# Shaping a minibinder against a Clostridium DUF3908 protein

The target is a DUF3908 family protein from Clostridium, or possibly one domain of it.

Target sequence: MEINFEELYNVFKAKSAWDSNYKKEYTLFNGIKKLIDVEAIKAIYPKNLFVEEENLKVIILTDTSICLFELLDSNKLNGFCTSRGSIGSLNIDMDCEYRGNNQLEIKFYDKESIILNGEKDTNEYYRDKMNEKIREIFKELS

Starting binder: MSKTERIALMMFKKARKKGPDELFENMINFLREYIEEGGSEDFPLDDEDIEMLELLILYLEASDPKELEKFKKEMEELEKEE

Backbone model:
């Protein structure tokens, strides 16, 4: 599975049809589809992808904005979208070793930072793809 | 047991019989063949059936080894109830 909106949406649609534990994630992606023009998405980062006991938090970049969405226990979609101009700095900590981990902190002037960490934000099977996505997001925002 | 679950179990058993080491590769191939044939004469597939089976194929293709082991156990439990 590649990490993009279309594949994530279709995968969660399929997983929710066969495992009710994925209905929350499918509901979240349906909600995002109502709010964001899919063609406008430049990058997507599914924080806590397949992490047990953690809420999936979907970060979306468009040309002008950075957004974060999650589904609360009451089937309530919660999130924000803000201008990319609200970003004060990017702090990258990249382990340059073979299959090294990446951490990106996106610091805003007026709200809590978003922290991306490849090994913390997914399971062992998607770790390398998440770390690749972190590098992509750094390039997109810098 | 739903129609889609019956087809899934049928393809699982067929795939396991062909070669347990390639279980899910075989199951995906048998599901694709079954969709292309439109089911069987006694058990034809409608559009909704085809959509559900295509979702099953995507589920199997997108699953990691831990998820596939869970699915295998679920199919084995359905087999016991048969």
């Amino acid at each position: 599975m590649e990490i993009n909106f279309e594949e994530l949406y279709n995968v969660f649609k399929a997983k929710s049809a066969w495992d009710s534990n994925y209905k929350k994630e499918y509901t979240l992606f349906n909600g995002i589809k109502k709010l964001i023009d899919v063609e406008a998405i430049k990058a997507i980062y599914p924080k806590n992808l397949f992490v047990e006991e953690e809420n999936l938090k979907v970060i979306i970049l468009t040309d002008t904005s950075i957004c974060l969405f999650e589904l609360l226990d009451s089937n309530k979609l919660n999130g924000f979208c803000t201008s990319r101009g609200s970003i004060g700095s990017l702090n990258i900590d990249m382990d340059c070793e073979y299959r090294g981990n990446n951490q990106l902190e996106i610091k805003f002037y007026d709200k809590e930072s978003i922290i991306l960490n490849g090994e913390k934000d997914t399971n062992e099977y998607y770790r390398d793809k998440m770390n690749e996505k972190i590098r992509e997001i750094f390039k997109e925002l810098s | 047991m739903s129609k889609t679950e019956r087809i899934a179990l049928m393809m699982f058993k067929k795939a396991r019989k062909k070669g347990p080491d390639e279980l899910f590769e075989n199951m995906i191939n048998f599901l694709r063949e079954y969709i292309e044939e439109g089911g069987s004469e006694d058990f034809p597939l409608d559009d909704e059936d085809i959509e559900m089976l295509e979702l099953l194929i995507l589920y199997l293709e997108a699953s990691d080894p831990k998820e596939l082991e869970k699915f295998k156990k679920e199919m084995e439990e359905l087999e016991k109830e048969e």

Every structure here, like every gain or loss in binding, is a computed estimate rather than a measurement.

## Around target W18 and Y125

Problem: Is the binder predicted to bind better with T4S and M52Q? In the starting design, its T4 packs against target W18, while M52 grazes target A17 and W18.

Solution: Yes, predicted binding is better, and this variant becomes the reference, the design that further mutations build on. S4 and Q52 touch the same residues as before, so the contacts don't explain the gain.

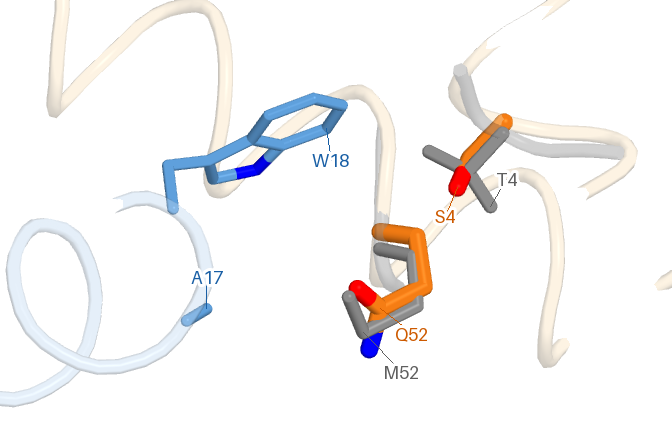
T4S and M52Q beside target A17 and W18, with old side chains in gray, new ones in orange and target residues in blue. These views use one predicted model apiece and draw its polar contacts as dashes; only those that persist from model to model count as bonds in the text.

Problem: Do S4T and P65T leave the computed affinity intact? Binder S4 rests on target W18, and P65, at the start of helix 4, on target Y125.

Solution: No, computed affinity drops sharply, so the reference stays. T4 only brushes W18, T65 has no lasting contact, and binder D64 loses its hydrogen bond to target N123. Proline's rigid ring may both fit Y125 and steady the helix start, though its effect isn't isolated.

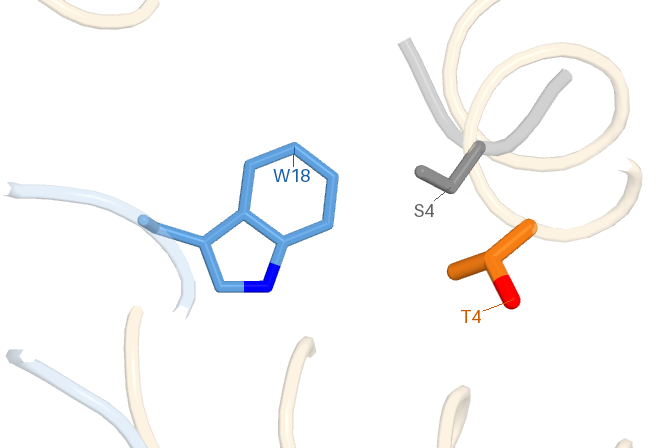
S4T next to target W18.

## Around target K15 and Y22

Problem: Do A62T and E74K strengthen the binder's modelled hold? Binder A62 packs against target V11 and makes a backbone hydrogen bond to target Y126, while E74 has no stable partner on the target.

Solution: Yes, modelled binding strengthens, and both mutations join the reference. T62 keeps V11, and its backbone bonds to target K15 instead. K74 just reaches target W18, where binder E5 and F71 now pack in place of S4. The D64 bond to target N123 is lost. Threonine may fill the space beside V11 better, but either mutation could be responsible.

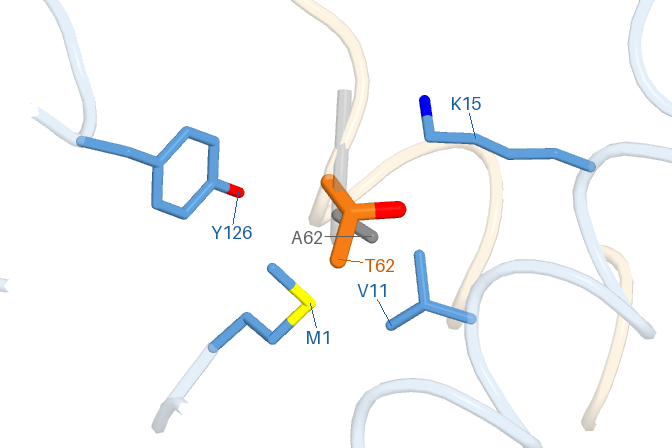
A62T among target M1, V11, K15 and Y126.

Problem: Would you expect E67F and K74W to push predicted affinity up or down? Binder E67 forms a salt bridge with target K15 and a hydrogen bond to target Y22, and K74 skims target W18.

Solution: Down, by prediction, and neither is kept. F67 packs against Y22 and W74 against W18, but E67's polar links vanish, as does binder T62's bond to K15. Extra aromatic contact probably cannot repay the loss of that lysine's partners.

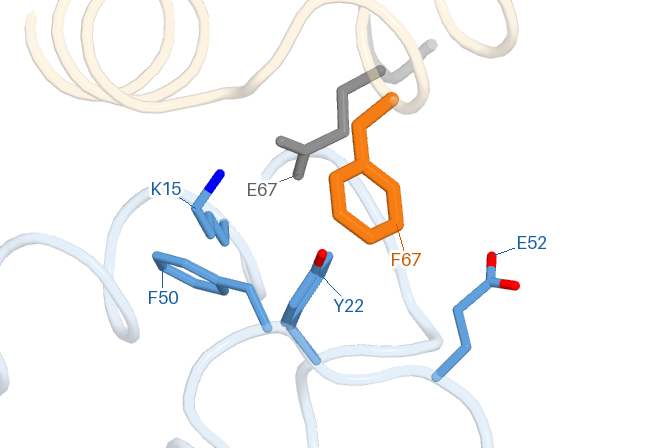
E67F with target K15, Y22, F50 and E52.

Problem: Is binding predicted to improve with T62G and S63E? Binder T62 engages target V11 and K15, and S63, in the following loop, lightly touches K15.

Solution: No, the prediction is far worse, and the reference stands. E63 gains a salt bridge with target K129, but G62 holds on to nothing. Glycine has no side chain to cover V11 and may also loosen the end of helix 3.

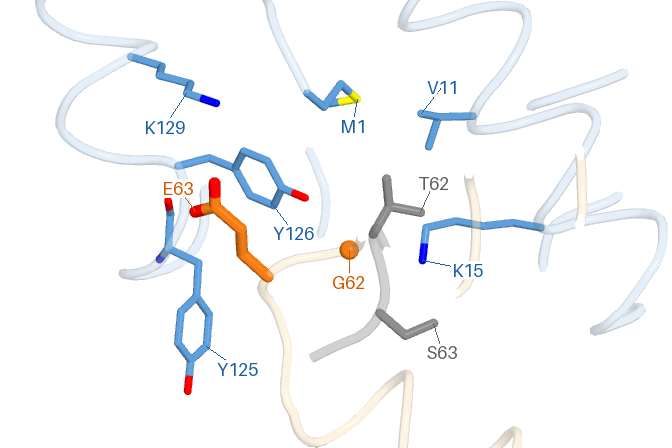
T62G and S63E near target V11, K15, Y126 and K129.

Problem: Does modelled affinity survive E67N and K70I? Binder E67 links to target K15 and Y22, and K70 forms a salt bridge with target D19.

Solution: No, modelled affinity drops, and the variant is set aside. N67 still hydrogen-bonds to Y22, but both salt bridges disappear. Binder S63 gains a bond to K15 and binder K66 pairs with target E52, which is apparently too little to replace them.

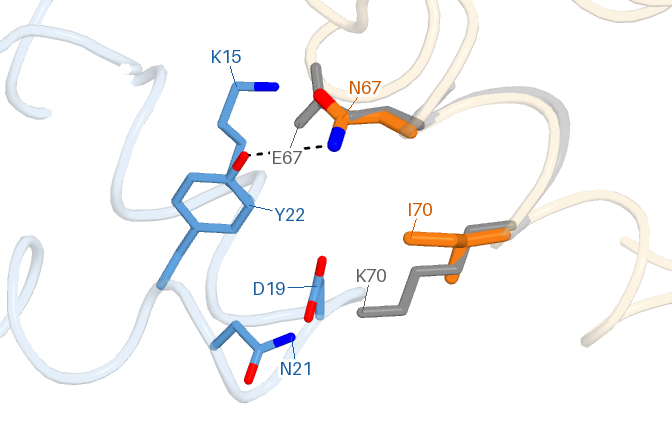
E67N and K70I with target K15, D19, N21 and Y22.

## Along the target helix from N10 to W18

Problem: Do F71Y and K74M tighten the binder's predicted grip? Binder F71 lies against target W18, which K74 only grazes.

Solution: No, predicted binding gets much weaker, so the reference is unchanged. Y71 and M74 touch W18 much as their predecessors do, yet binder E5 and A8 lose it, and binder E67 comes close to the similarly charged target D19. Disturbed packing around the tryptophan may be the cause, since the mutated residues' own contacts explain little.

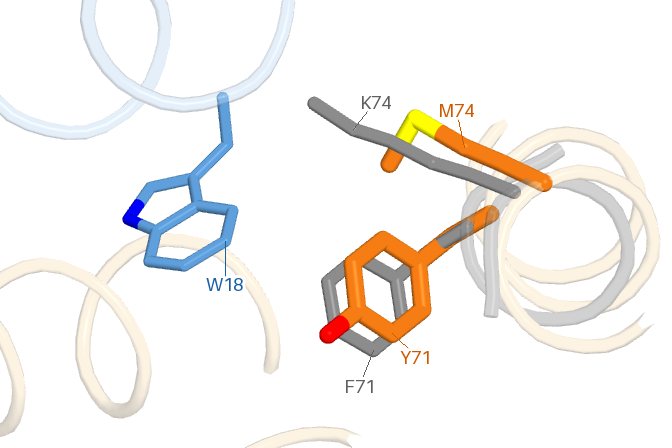
F71Y and K74M beside target W18.

Problem: Which way do you think L56G and L58W move computed affinity? On binder helix 3, L56 leans on target W18, and L58 covers target N10, V11 and A14.

Solution: Computed affinity goes far down, and both are discarded. The binder shifts, leaving G56 only faintly touching A14 and W18, and W58 against target E7, N10 and V11. Binder T62 loses target V11 and K15. The bulky tryptophan may displace a helix that glycine also makes more flexible.

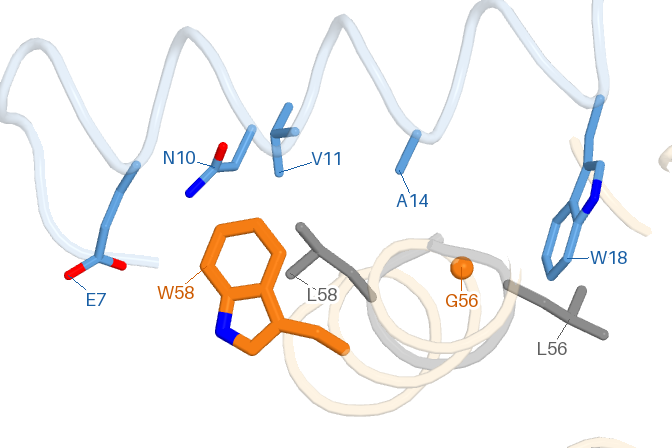
L56G and L58W along target E7, N10, V11, A14 and W18.

Problem: Should we expect better binding with L56F and T62F? Binder L56 contacts target W18, and T62 meets target V11 and K15.

Solution: No, predicted binding is far worse, and the reference holds. Both phenylalanines keep the old contacts and F62 adds target M1, but binder L58 comes off V11. The larger rings may crowd the fit of helix 3.

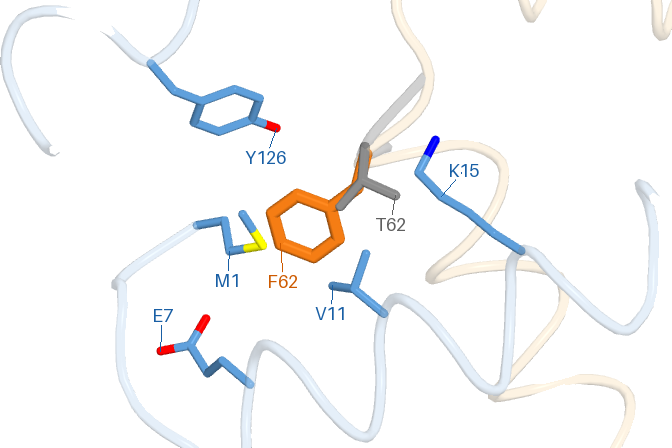
T62F among target M1, E7, V11, K15 and Y126.

Problem: Do E51S, L55K and Y59A leave predicted affinity intact? Binder E51 forms a salt bridge with target K13, L55 rests on target K13 and A14, and Y59 spans target A14, K15 and W18.

Solution: No, predicted affinity actually increases, making this the new reference. S51 lets go of the target, A59 keeps only K15, and K55 adds target A17 despite sitting near K13's positive charge. Binder Q52 now hydrogen-bonds to A17's backbone and, through its own backbone, to W18. Binder S4 returns to W18 as E5 and F71 leave it, and K70 loses target D19. Removing the large tyrosine may let helix 3 settle closer, but no single mutation can take the credit.

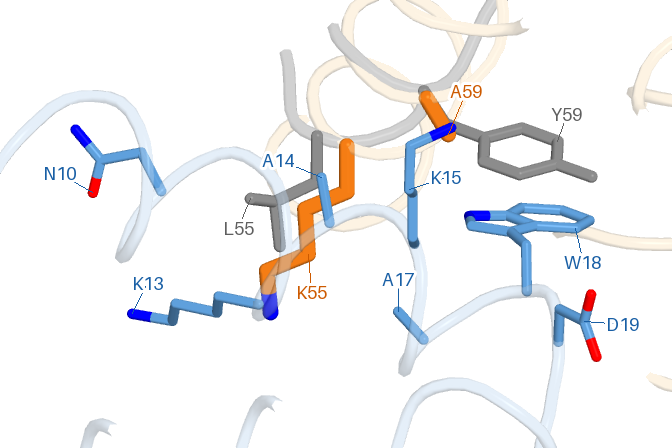
L55K and Y59A facing target K13, A14, K15, A17 and W18.

Problem: Do A8R, K55E and K70Q strengthen modelled binding? Binder A8 sits against target W18, K55 lies across target K13, A14 and A17, and K70 has no persistent contact.

Solution: No, modelled binding gets far weaker, and none is carried forward. R8 still meets W18 and E55 forms a salt bridge with K13, but E55 misses A17 and binder Q52 loses its hydrogen bonds. The fit around A17 and W18 seems to matter more than matching K13's charge.

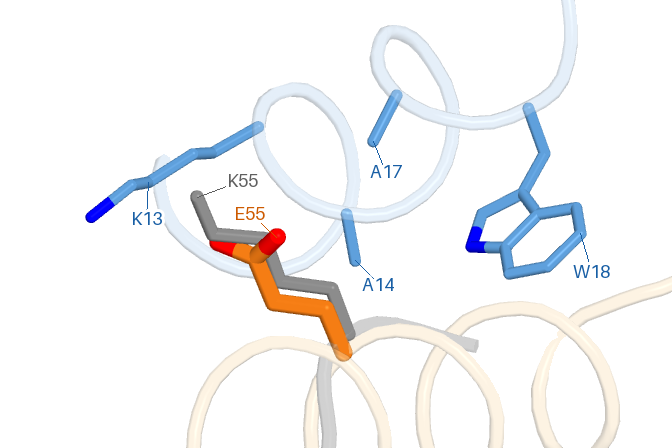
K55E with target K13, A14, A17 and W18.

Problem: What's your guess for L58Y and P65E: does predicted affinity go up or down? Binder L58 packs against target N10, V11 and A14, and P65 against target Y125.

Solution: Down, steeply, in the prediction, so the reference remains. The binder cannot be placed reliably, which leaves its new contacts unknown. Replacing both nonpolar contacts at once plausibly costs too much.

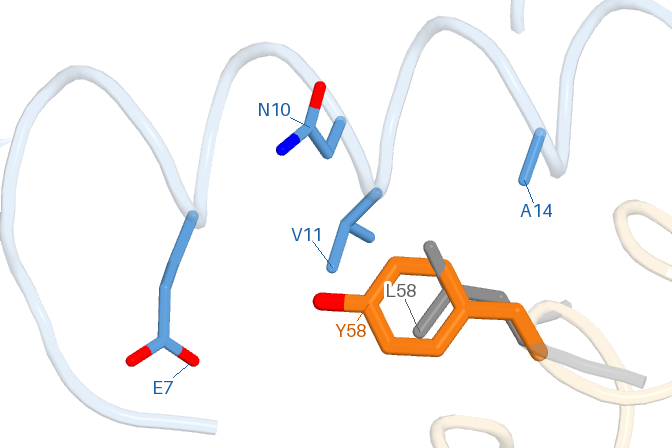
L58Y with target E7, N10, V11 and A14.

Problem: Is the target predicted to be bound better with K55R and K74L? Binder K55 touches target K13, A14 and A17, and in the current reference K74 hydrogen-bonds to the backbone of target W18.

Solution: No, computed binding is far worse, and both are dropped. R55 stays near K13 and A14 but loses A17, as does binder Q52. L74 only brushes W18, which binder S4 and A8 leave. Leucine's side chain cannot donate a hydrogen bond, and arginine may fit less well than lysine despite sharing its charge.

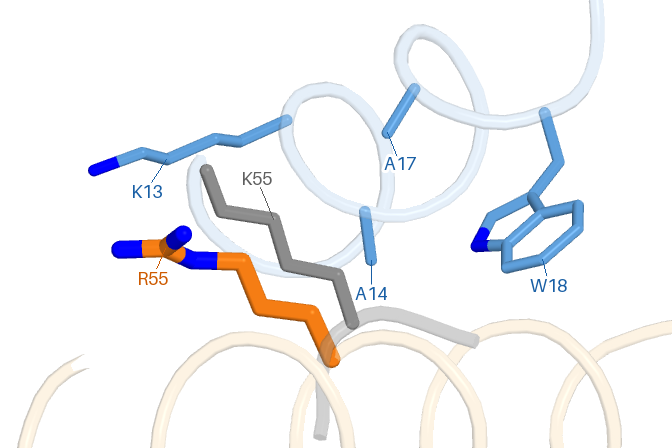
K55R beside target K13, A14, A17 and W18.

Problem: Is computed affinity preserved with L58I and T62I? Binder L58 covers target N10, V11 and A14, while T62 shares V11 and bonds through its backbone to target K15.

Solution: No, computed affinity falls a long way, and the reference stays. I58 retains only A14. I62 packs against target M1, V11 and K15, with its backbone bond moving to target Y126. Shape probably matters as much as hydrophobicity, since isoleucine branches earlier than leucine and is bulkier than threonine.

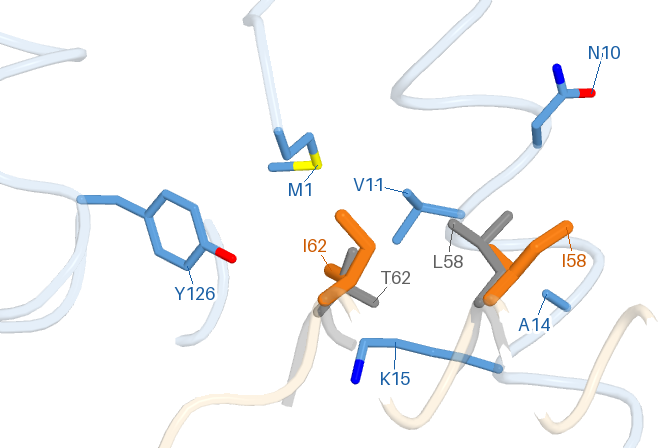
L58I and T62I among target M1, N10, V11, A14, K15 and Y126.

## The polar patch at target K15 and D19

Problem: Do E5V and E67M give the binder a stronger predicted hold? Binder E5 grazes target W18, and E67 pairs with target K15 and Y22.

Solution: No, predicted binding gets much weaker, and neither is adopted. Neither new residue keeps a steady contact, and the binder changes position. Methionine cannot replace glutamate's polar links, which likely help anchor helix 4.

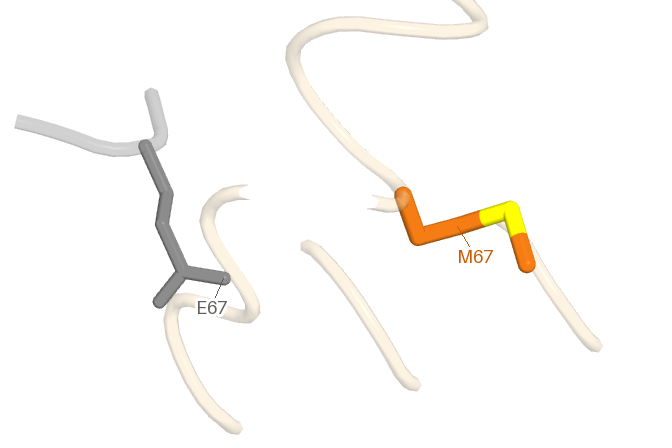
E67M, with the old binder laid onto the new pose and no target residue close enough to draw.

Problem: In your view, do S63N and K70E raise or lower modelled affinity? Binder S63 now hydrogen-bonds to target K15, while K70 has no firm contact.

Solution: They lower modelled affinity, so the reference is kept. N63 preserves the bond to K15, but E70 puts a negative charge near target D19. Repulsion is a reasonable explanation, though N63 may contribute.

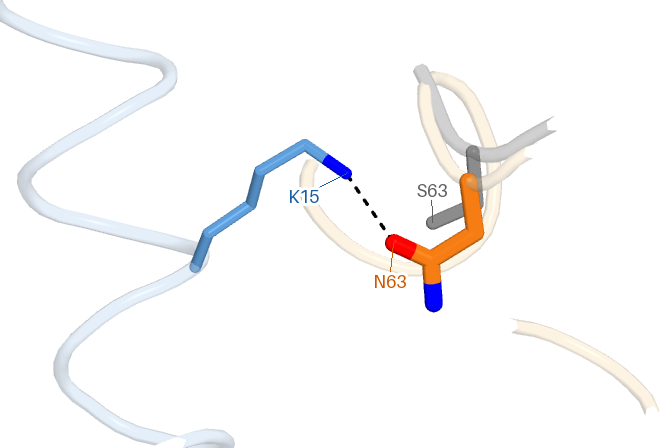
S63N next to target K15.

## What this target wants from a binder

The best design carries T4S, E51S, M52Q, L55K, Y59A, A62T and E74K. It is predicted to bind far better than the start, with a confidently modelled interface.

Final binder: MSKSERIALMMFKKARKKGPDELFENMINFLREYIEEGGSEDFPLDDEDISQLEKLILALETSDPKELEKFKKKMEELEKEE

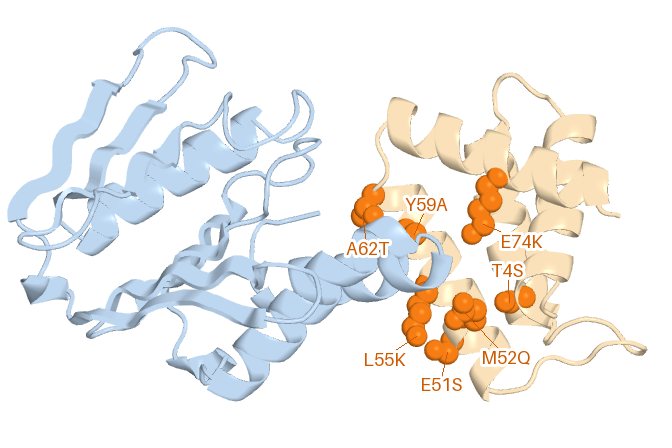
The final complex, with the target in pale blue, the binder in pale orange and side chains that differ from the start as orange spheres.

Because mutations come in groups, preferences at single positions are inferences. The predictions favor a close fit of binder helix 3 along the target helix. That means leucine at 56 for target W18, leucine at 58 for target N10, V11 and A14, a small alanine at 59, and threonine at 62 for target V11 and K15. Around target A17 and W18, they favor compact binder residues at 4 and 8, lysine at 55, and hydrogen bonds from Q52 and K74.

Beyond that helix, the favored binder keeps a negative E67 for target K15 and Y22, a polar S63 for K15, D64 and P65 at target N123 and Y125, and a positive K66 opposite target E52.

The predictions disfavor variants with glycine or large aromatics at binder positions 56 and 62, aromatics at 58, isoleucine at 58 and 62, a replaced P65, an uncharged 67, an acidic 70 or a hydrophobic 74. A new salt bridge or a larger side chain is a poor predicted trade when it unsettles the packing and hydrogen bonds already in place.